Designing a small binder for a putative Bacillales lipoprotein

The site on this putative lipoprotein from Bacillales poses a mixed chemical problem. Its strands and loops place greasy side chains among lysines, arginines and acidic residues, so a partner has to cover nonpolar surface without stranding charged groups away from water. The binder is a 73-residue miniprotein. All structures and outcomes here are computed predictions, judged at the interface, and none is a measurement.

Target sequence: MEVEEHYINVQKRIGDEAYYEDINVITDREQVQKVKQIINKIEWKIGVKLKMDRPADYRFTFQYTNPEVKEHERLYEIWLNPYKDRLQLIIDSESKYAIADKINSAELFEILTGEKLSDQ

Starting binder: QAIINVNYSEKILKKFPLEVLQNYWDLSLKKVDEEYEEAKKEKEENGEEEEDEIEIELPPYKEVEKLRKKLLQ

Predicted complex (target, then binder):
């Protein structure tokens, strides 16, 4: 127990504006670790300025379970590709952009939302 | 749109329009990768600092989504 535990707060966009609702809180350690593994495997493009033509479809953050630890400020923004087979991800505060492959996209989306990406 | 006519015969486009559209989308994503690598290489060759942002052309998300919905009607 030397590492501070995380949970994941997941939000989904409501309508066409940048309004979000909390849809899931992921506290299962294996699922949180899988999300971290996927994020670490994704090939991020760094120093990238890219403006999507709509607000993110989903967004998530890692939060510490210990409230005395400072809140994790890194926001992951997600867009579903038109074919609902891959996710585009942006970490705007770090100017990072990635397009996850189909396997990582499907696994990540199902962990975050409890739904299959292909059903969207 | 002219881009959708990417080296395909009219017969193939008529028979497989969703597959042609998917190939167009896949090529647009590959172009994002290529633009990034080109810009990154150019920055390294010119001695530019890494904090300078690389601008990448937005993939045609709205256009592809609209066309896909139309084709699936």
């Amino acid at each position: 127990m030397e590492v501070e535990e995380h949970y994941i707060n997941v939000q989904k966009r409501i309508g066409d504006e940048a309004y979000y609702e909390d849809i899931n809180v992921i506290t299962d350690r294996e699922q949180v670790q899988k999300v971290k593994q996927i994020i670490n495997k994704i090939e991020w493009k760094i120093g990238v300025k890219l403006k999507m033509d709509r607000p993110a479809d989903y967004r998530f953050t890692f939060q510490y379970t210990n409230p005395e630890v400072k809140e994790h400020e890194r926001l992951y923004e997600i867009w579903l590709n038109p074919y609902k087979d891959r996710l585009q991800l942006i970490i705007d505060s770090e100017s990072k952009y990635a397009i996850a492959d189909k396997i990582n996209s499907a696994e990540l989306f199902e962990i975050l939302t409890g739904e299959k990406l292909s059903d969207q | 749109q002219a881009i959708i006519n990417v080296n395909y015969s009219e017969k193939i486009l008529k028979k497989f329009p969703l597959e042609v559209l998917q190939n167009y989308w896949d090529l647009s994503l590959k172009k994002v990768d290529e633009e990034y690598e080109e810009a990154k290489k150019e920055k390294e060759e010119n001695g530019e600092e890494e904090e300078d942002e690389i601008e990448i052309e937005l993939p045609p998300y709205k256009e592809v989504e609209k066309l896909r919905k139309k084709l699936l009607q």

In the starting model, the binder's helix 3 lies across the target from Tyr83 to Lys45, its strand runs beside target residues 47 to 50, and its helix 4 meets target Arg54 and Pro82. Each candidate carries substitutions in the binder and is compared with the template, the best design so far.

1. What does Ile56Leu do in the binder's strand? Result: The candidate is predicted to bind more tightly and becomes the template. Leucine keeps isoleucine's contacts with target Val48 and Leu50 and adds a backbone hydrogen bond to target Lys49, although binder Glu65 loses its salt bridge to target Arg54. Moving the side-chain branch away from the backbone may let the strands pair more closely.

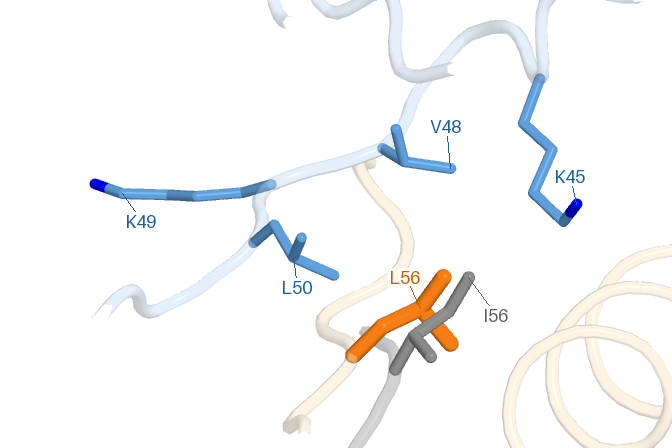
Ile56Leu near target Val48, Lys49 and Leu50, with the old side chain gray, the new one orange and target residues blue. Dashes in these pictures mark polar contacts in a single prediction; the discussion ignores those that don't recur across predictions.

2. How does Leu18Phe/Tyr36Trp/Leu58Met fare? Result: Predicted binding is weaker. Phe18 still only grazes target Tyr83, and Trp36 reproduces tyrosine's contacts with target Lys45, Ile46 and Val48. Met58 stays against target Leu50 and Met52 and adds a backbone hydrogen bond to target Lys51. These contacts do not explain the decline.

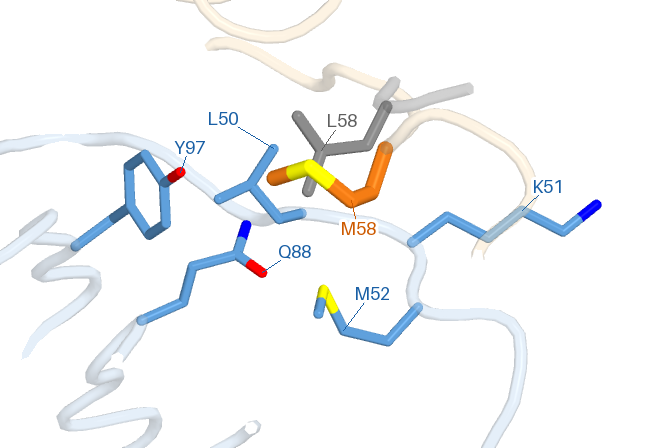
Leu58Met beside target Leu50, Lys51 and Met52.

3. What follows from shortening a strand side chain with Ile54Val? Result: The model predicts weaker binding. Valine preserves the backbone hydrogen bonds to target Gly47 and Lys49, so the contacts reveal no clear cause.

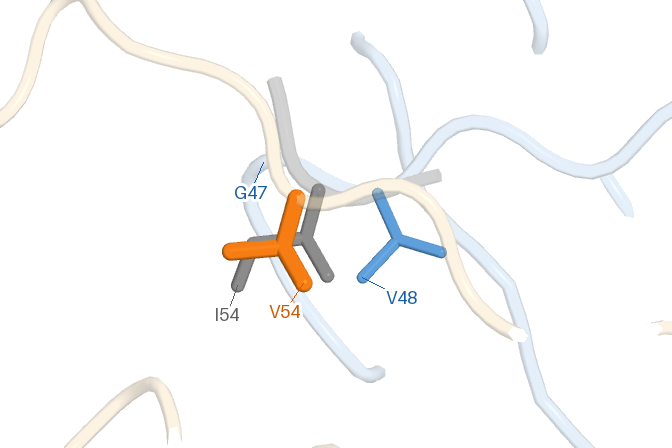
Ile54Val near target Gly47 and Val48.

4. What happens with Gln22Ser/Trp25Glu/Leu58Gly, in helix 3 and the loop after the strand? Result: This candidate is predicted to bind more tightly, and all three substitutions are carried forward. Ser22 still touches target Tyr83 but loses glutamine's hydrogen bond to it. Where tryptophan only packed, Glu25 hydrogen-bonds to target Asn81 and the Tyr83 backbone, plausibly suiting this polar loop. Gly58 trades packing on target Leu50 and Met52 for a backbone bond to Lys51, while binder Val32 reaches target Leu50 and Tyr97. No single substitution can be credited.

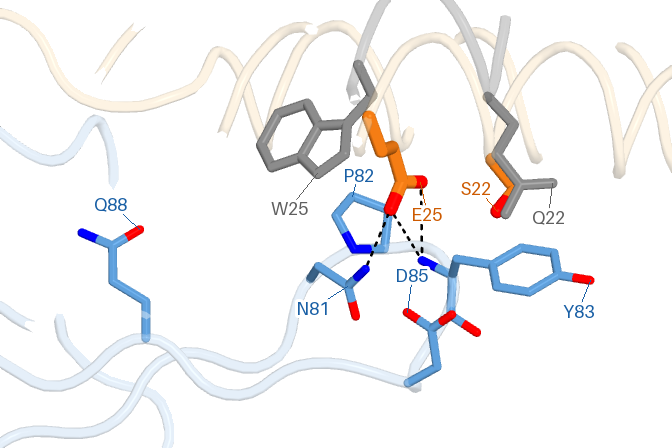
Trp25Glu and Gln22Ser beside target Asn81, Pro82 and Tyr83.

5. How does the strand respond to Glu57Pro? Result: The candidate is expected to bind more weakly, despite some new contacts elsewhere. Both residues only brush target Leu50 and Lys51. Proline restricts the backbone and lacks an amide hydrogen, so it may fit poorly in this strand.

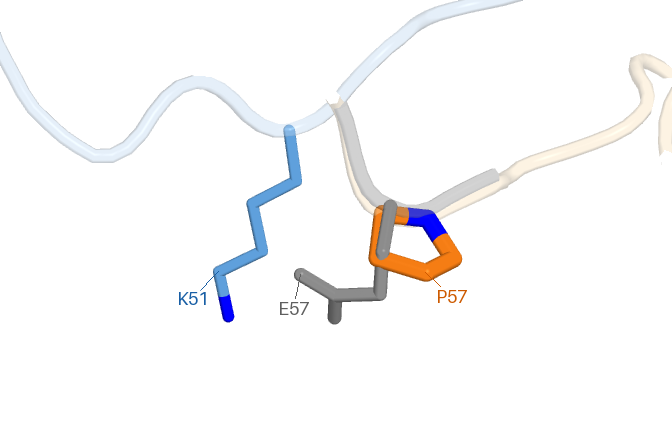
Glu57Pro near target Lys51.

6. What does Ile54Val do on the present template? Result: Binding is again predicted to be weaker. The backbone bonds remain, but valine loses the contact that isoleucine now makes with target Val48, and binder Leu29 and Tyr36 leave target Arg86 and Tyr97. Looser packing may contribute in this setting.

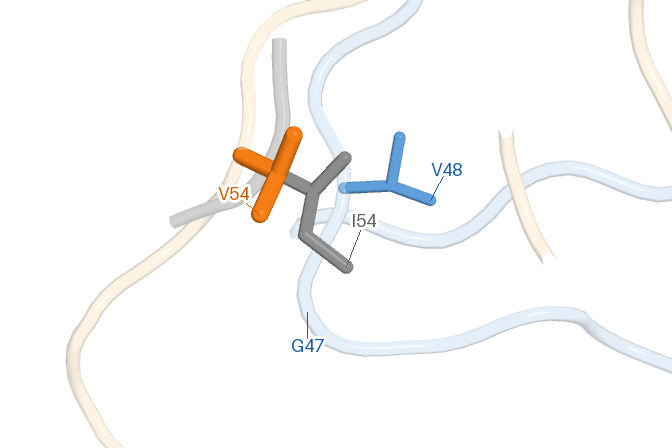
Ile54Val beside target Gly47 and Val48.

7. What is the effect of Leu56Met/Pro59Leu/Tyr61Phe, spanning the strand, loop and helix 4? Result: Much weaker binding is predicted. Met56 preserves leucine's contacts, but Leu59 touches target Pro82 in place of Met52 and Gln88. Phe61, lacking tyrosine's hydroxyl, loses target Asn81. Binder Asp33 and Tyr36 also let go of target Tyr97. Removing the rigid proline may unsettle the loop, though its share is not isolated.

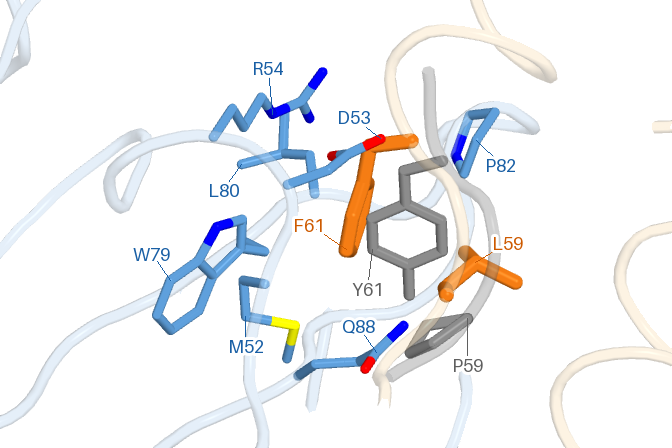
Tyr61Phe and Pro59Leu near target Met52, Arg54, Pro82 and Gln88.

8. Where does Ile54Val/Pro59Val/Arg68Ala lead? Result: The candidate is predicted to bind far more weakly, and it cannot be placed reliably on the target. In the template, binder Ile54 touches target Val48, binder Pro59 rests on target Met52 and Gln88, and binder Arg68 scarcely reaches target Pro82. Both candidates lacking Pro59 fare badly, which suggests a role for it without proving one.

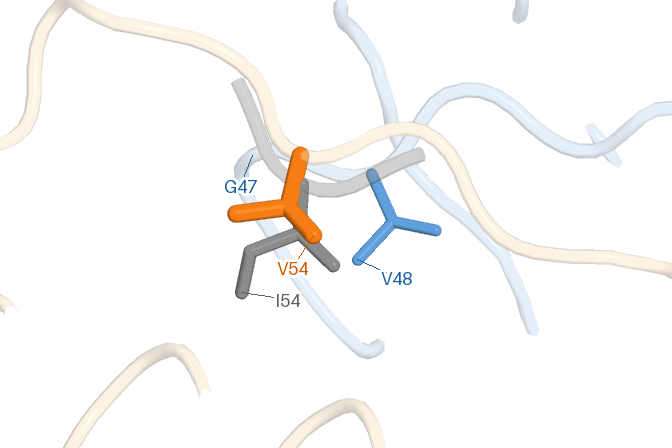
Ile54Val with target Gly47 and Val48.

9. What if acidic residues in helix 3 and the strand change through Glu37Ala/Glu55Thr/Glu57Leu? Result: Predicted binding becomes much weaker. Ala37 loses the salt bridge to target Lys45, while Thr55 and Leu57, like the glutamates before them, make only glancing contact around target Lys49 and Lys51. Removing so much negative charge beside these lysines probably reduces electrostatic attraction.

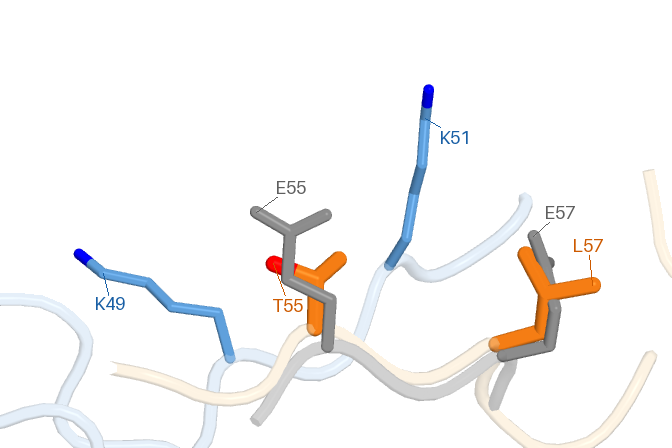
Glu57Leu and Glu55Thr near target Lys49 and Lys51.

10. How does Leu29Ile/Tyr61Leu/Lys62Arg compare, in helices 3 and 4? Result: It is predicted to bind more weakly. Ile29 keeps target Ile99 but loses Arg86, Leu61 loses target Asn81, and Arg62 adds target Arg54 to its contacts with Asp53. Helix 3 also loses contacts with target Tyr97. A smaller residue at 61 and a β-branched one at 29 may both fit less well.

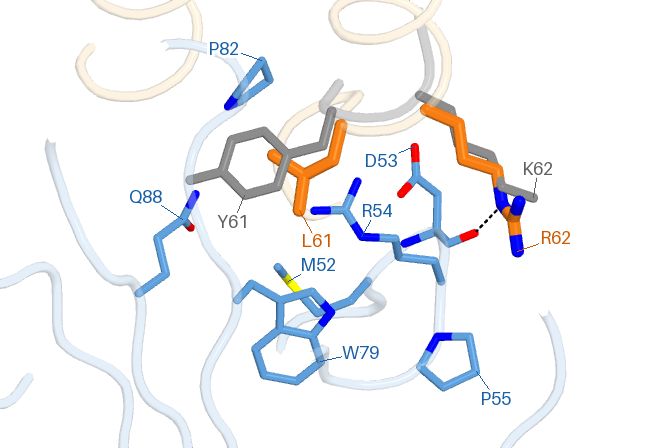
Tyr61Leu and Lys62Arg near target Met52, Asp53, Arg54 and Pro82.

11. What comes of Leu29Phe/Leu56Lys/Glu65Pro? Result: The prediction is far weaker binding, with no dependable arrangement of the complex. Each substitution has a plausible cost. Phenylalanine may crowd target Arg86 and Ile99, lysine puts charge where leucine met target Val48, and proline may disrupt helix 4 where glutamate touched target Pro82.

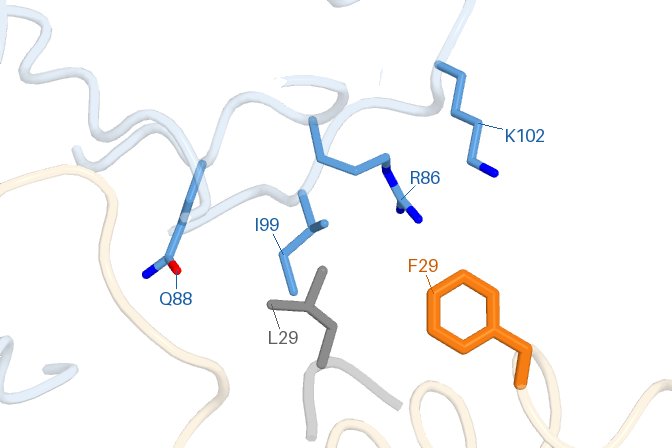
Leu29Phe laid onto the earlier design's pose, near target Arg86, Gln88, Ile99 and Lys102.

12. What does Val64Leu change in helix 4? Result: Predicted binding stays about the same, so the template is kept. Either side chain rests on target Pro82, and contacts elsewhere are both gained and lost. The extra carbon appears to offer no net benefit.

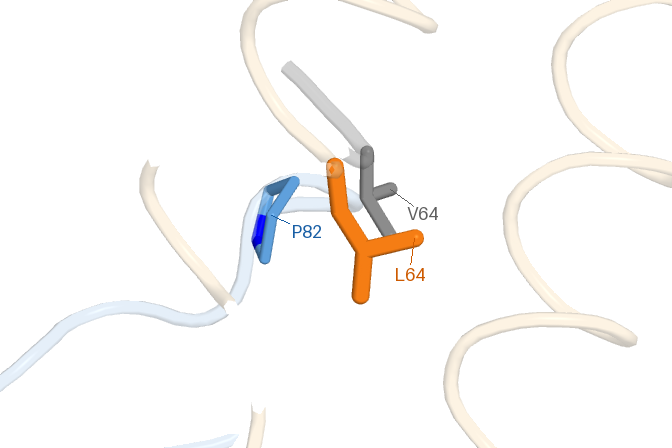
Val64Leu beside target Pro82.

13. How does Asp52Lys/Glu55Val/Tyr61Trp perform? Result: Tighter binding is predicted, and this candidate becomes the template. Residue 52, in a binder loop, has no lasting target contact before or after. Val55 packs against target Lys51, whereas glutamate only skimmed Lys49. Trp61 gives up target Met52 and Trp79, retains Arg54, Asn81 and Pro82, and both touches and hydrogen-bonds to Gln88. Its broad ring and NH donor plausibly suit this partly polar surface, but the gain belongs to the set.

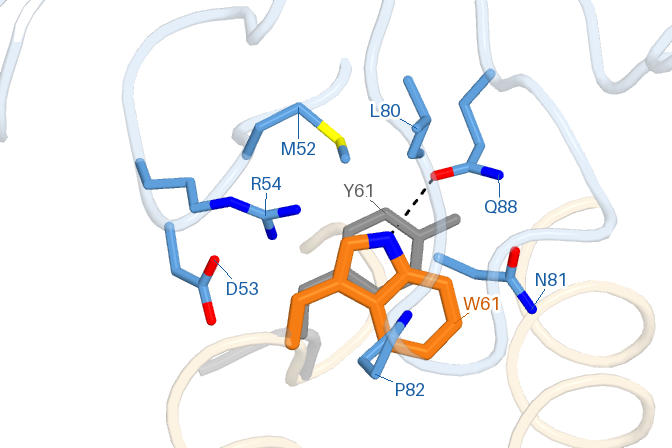
Tyr61Trp among target Arg54, Asn81, Pro82 and Gln88.

14. Does Leu21Val in helix 3 make a difference? Result: The candidate is expected to bind about as tightly as the template, which is retained. Neither side chain makes steady contact with the target.

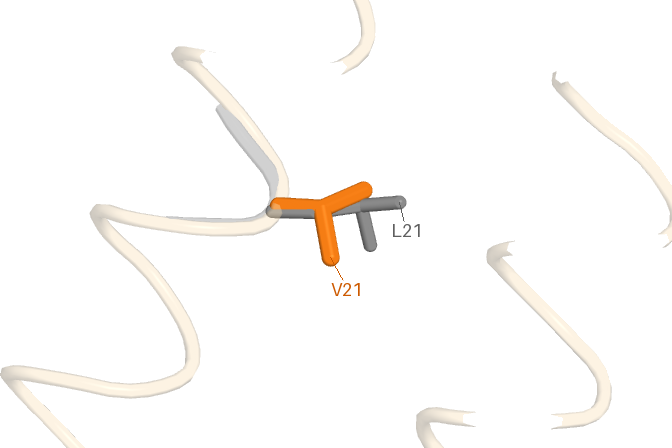
Leu21Val, with no target residue close enough to draw.

15. What does Glu57Pro do in this background? Result: It is predicted to bind much more weakly, and its position on the target is uncertain. Binder Glu57 now forms a salt bridge with target Lys51, which proline cannot make. Losing it, along with the backbone restriction, may explain the steeper decline on this template.

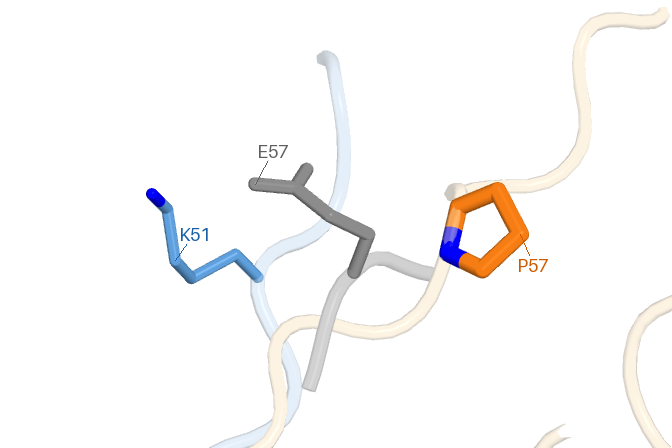
Glu57Pro laid onto the earlier design's pose, near target Lys51.

16. What about Ile12Glu/Lys15Arg/Glu44Lys, in helices 2 and 3? Result: Predicted binding is essentially unchanged, and the template stands. None of these positions consistently touches the target before or after, which probably explains why the charge changes matter little.

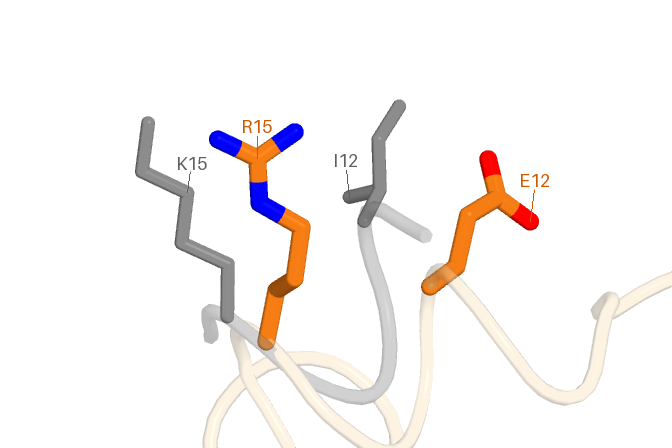
Ile12Glu and Lys15Arg, with no target residue near enough to show.

17. How does the interface respond to Glu25Arg/Asp33Glu/Gly58Pro? Result: Binding is predicted to be far weaker, and the binder shifts. Arg25 retains packing on target Tyr83 but loses the hydrogen bonds to that loop. Glu33 keeps the salt bridge to target Lys45 but loses the bond to Tyr97. Pro58 touches target Leu50 and Met52 but, lacking an amide hydrogen, forfeits the backbone bond to Lys51. These polar losses probably outweigh the added packing.

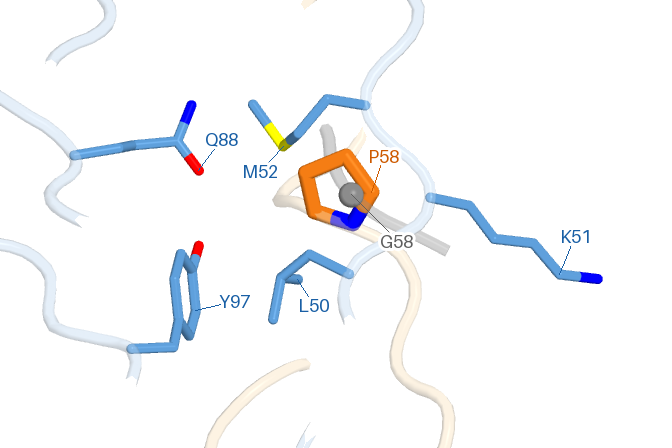
Gly58Pro beside target Leu50, Lys51 and Met52.

18. What happens when Glu65Asp shortens an acid in helix 4? Result: Little changes in predicted binding, and Glu65 stays. Aspartate gives up contact with target Pro82 and exchanges a salt bridge to target Lys84 for one to Arg54. Either basic partner seems to serve.

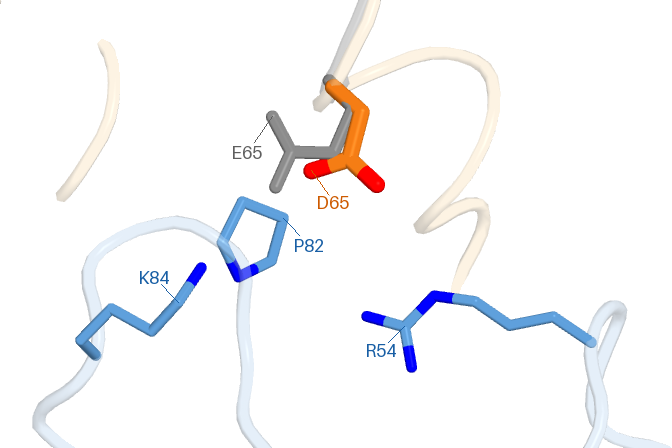
Glu65Asp among target Arg54, Pro82 and Lys84.

19. How does Ile54Val behave alongside the accumulated substitutions? Result: Here it is predicted to bind about equally well, and Ile54 is retained. Valine again keeps the backbone bonds and loses target Val48, while binder Glu53 gains packing on target Ser95. The Val48 contact alone therefore cannot explain the earlier declines.

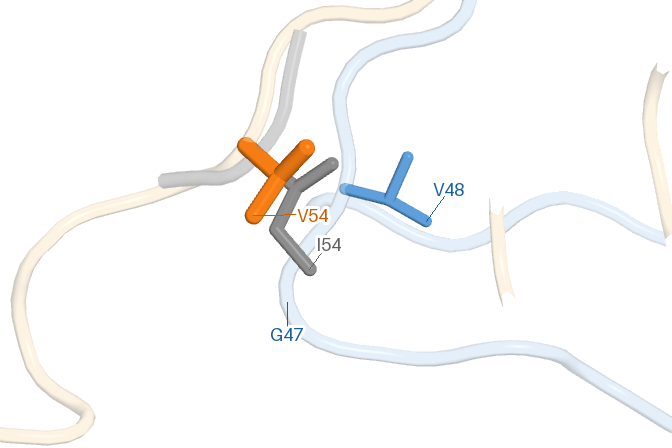
Ile54Val next to target Gly47 and Val48.

The best design overall is candidate 13, which carries Gln22Ser/Trp25Glu/Asp52Lys/Glu55Val/Ile56Leu/Leu58Gly/Tyr61Trp. It is predicted to bind far more tightly than the starting binder, with a confidently modelled interface.

Final binder: QAIINVNYSEKILKKFPLEVLSNYEDLSLKKVDEEYEEAKKEKEENGEEEEKEIVLEGPPWKEVEKLRKKLLQ

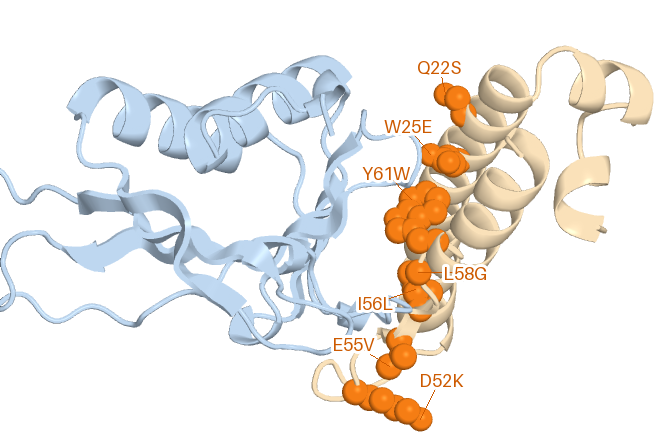
The final complex, with the target pale blue, the binder pale orange and side chains that differ from the start as orange spheres.

What does this target want from a binder? The predictions favor backbone pairing from binder residues 54, 56 and 58 to target Gly47, Lys49 and Lys51, with leucine at 56 against target Val48. Isoleucine at 54 matches or beats valine. They also favor designs with nonpolar Leu29, Val32 and Tyr36 over target Ile99, Leu50, Tyr97 and Val48, and with Pro59 against target Met52.

Around that packing, the favored design uses binder Glu25 to hydrogen-bond to the target's Asn81 to Tyr83 loop and binder Trp61 to reach target Gln88, though both arrive alongside other substitutions. Binder acids face the basic residues: Asp33 and Glu37 meet target Lys45, Asp26 meets Arg86, Glu57 meets Lys51 and Glu65 meets Lys84. Conservative changes at binder positions 21, 64 and 65 are tolerated.

The predictions most clearly disfavor proline at binder position 57. On evidence from combined substitutions, they also argue against proline at 58 or 65, replacing Pro59, placing positive charge at 25 or 56, and stripping several acids from beside the target's lysines.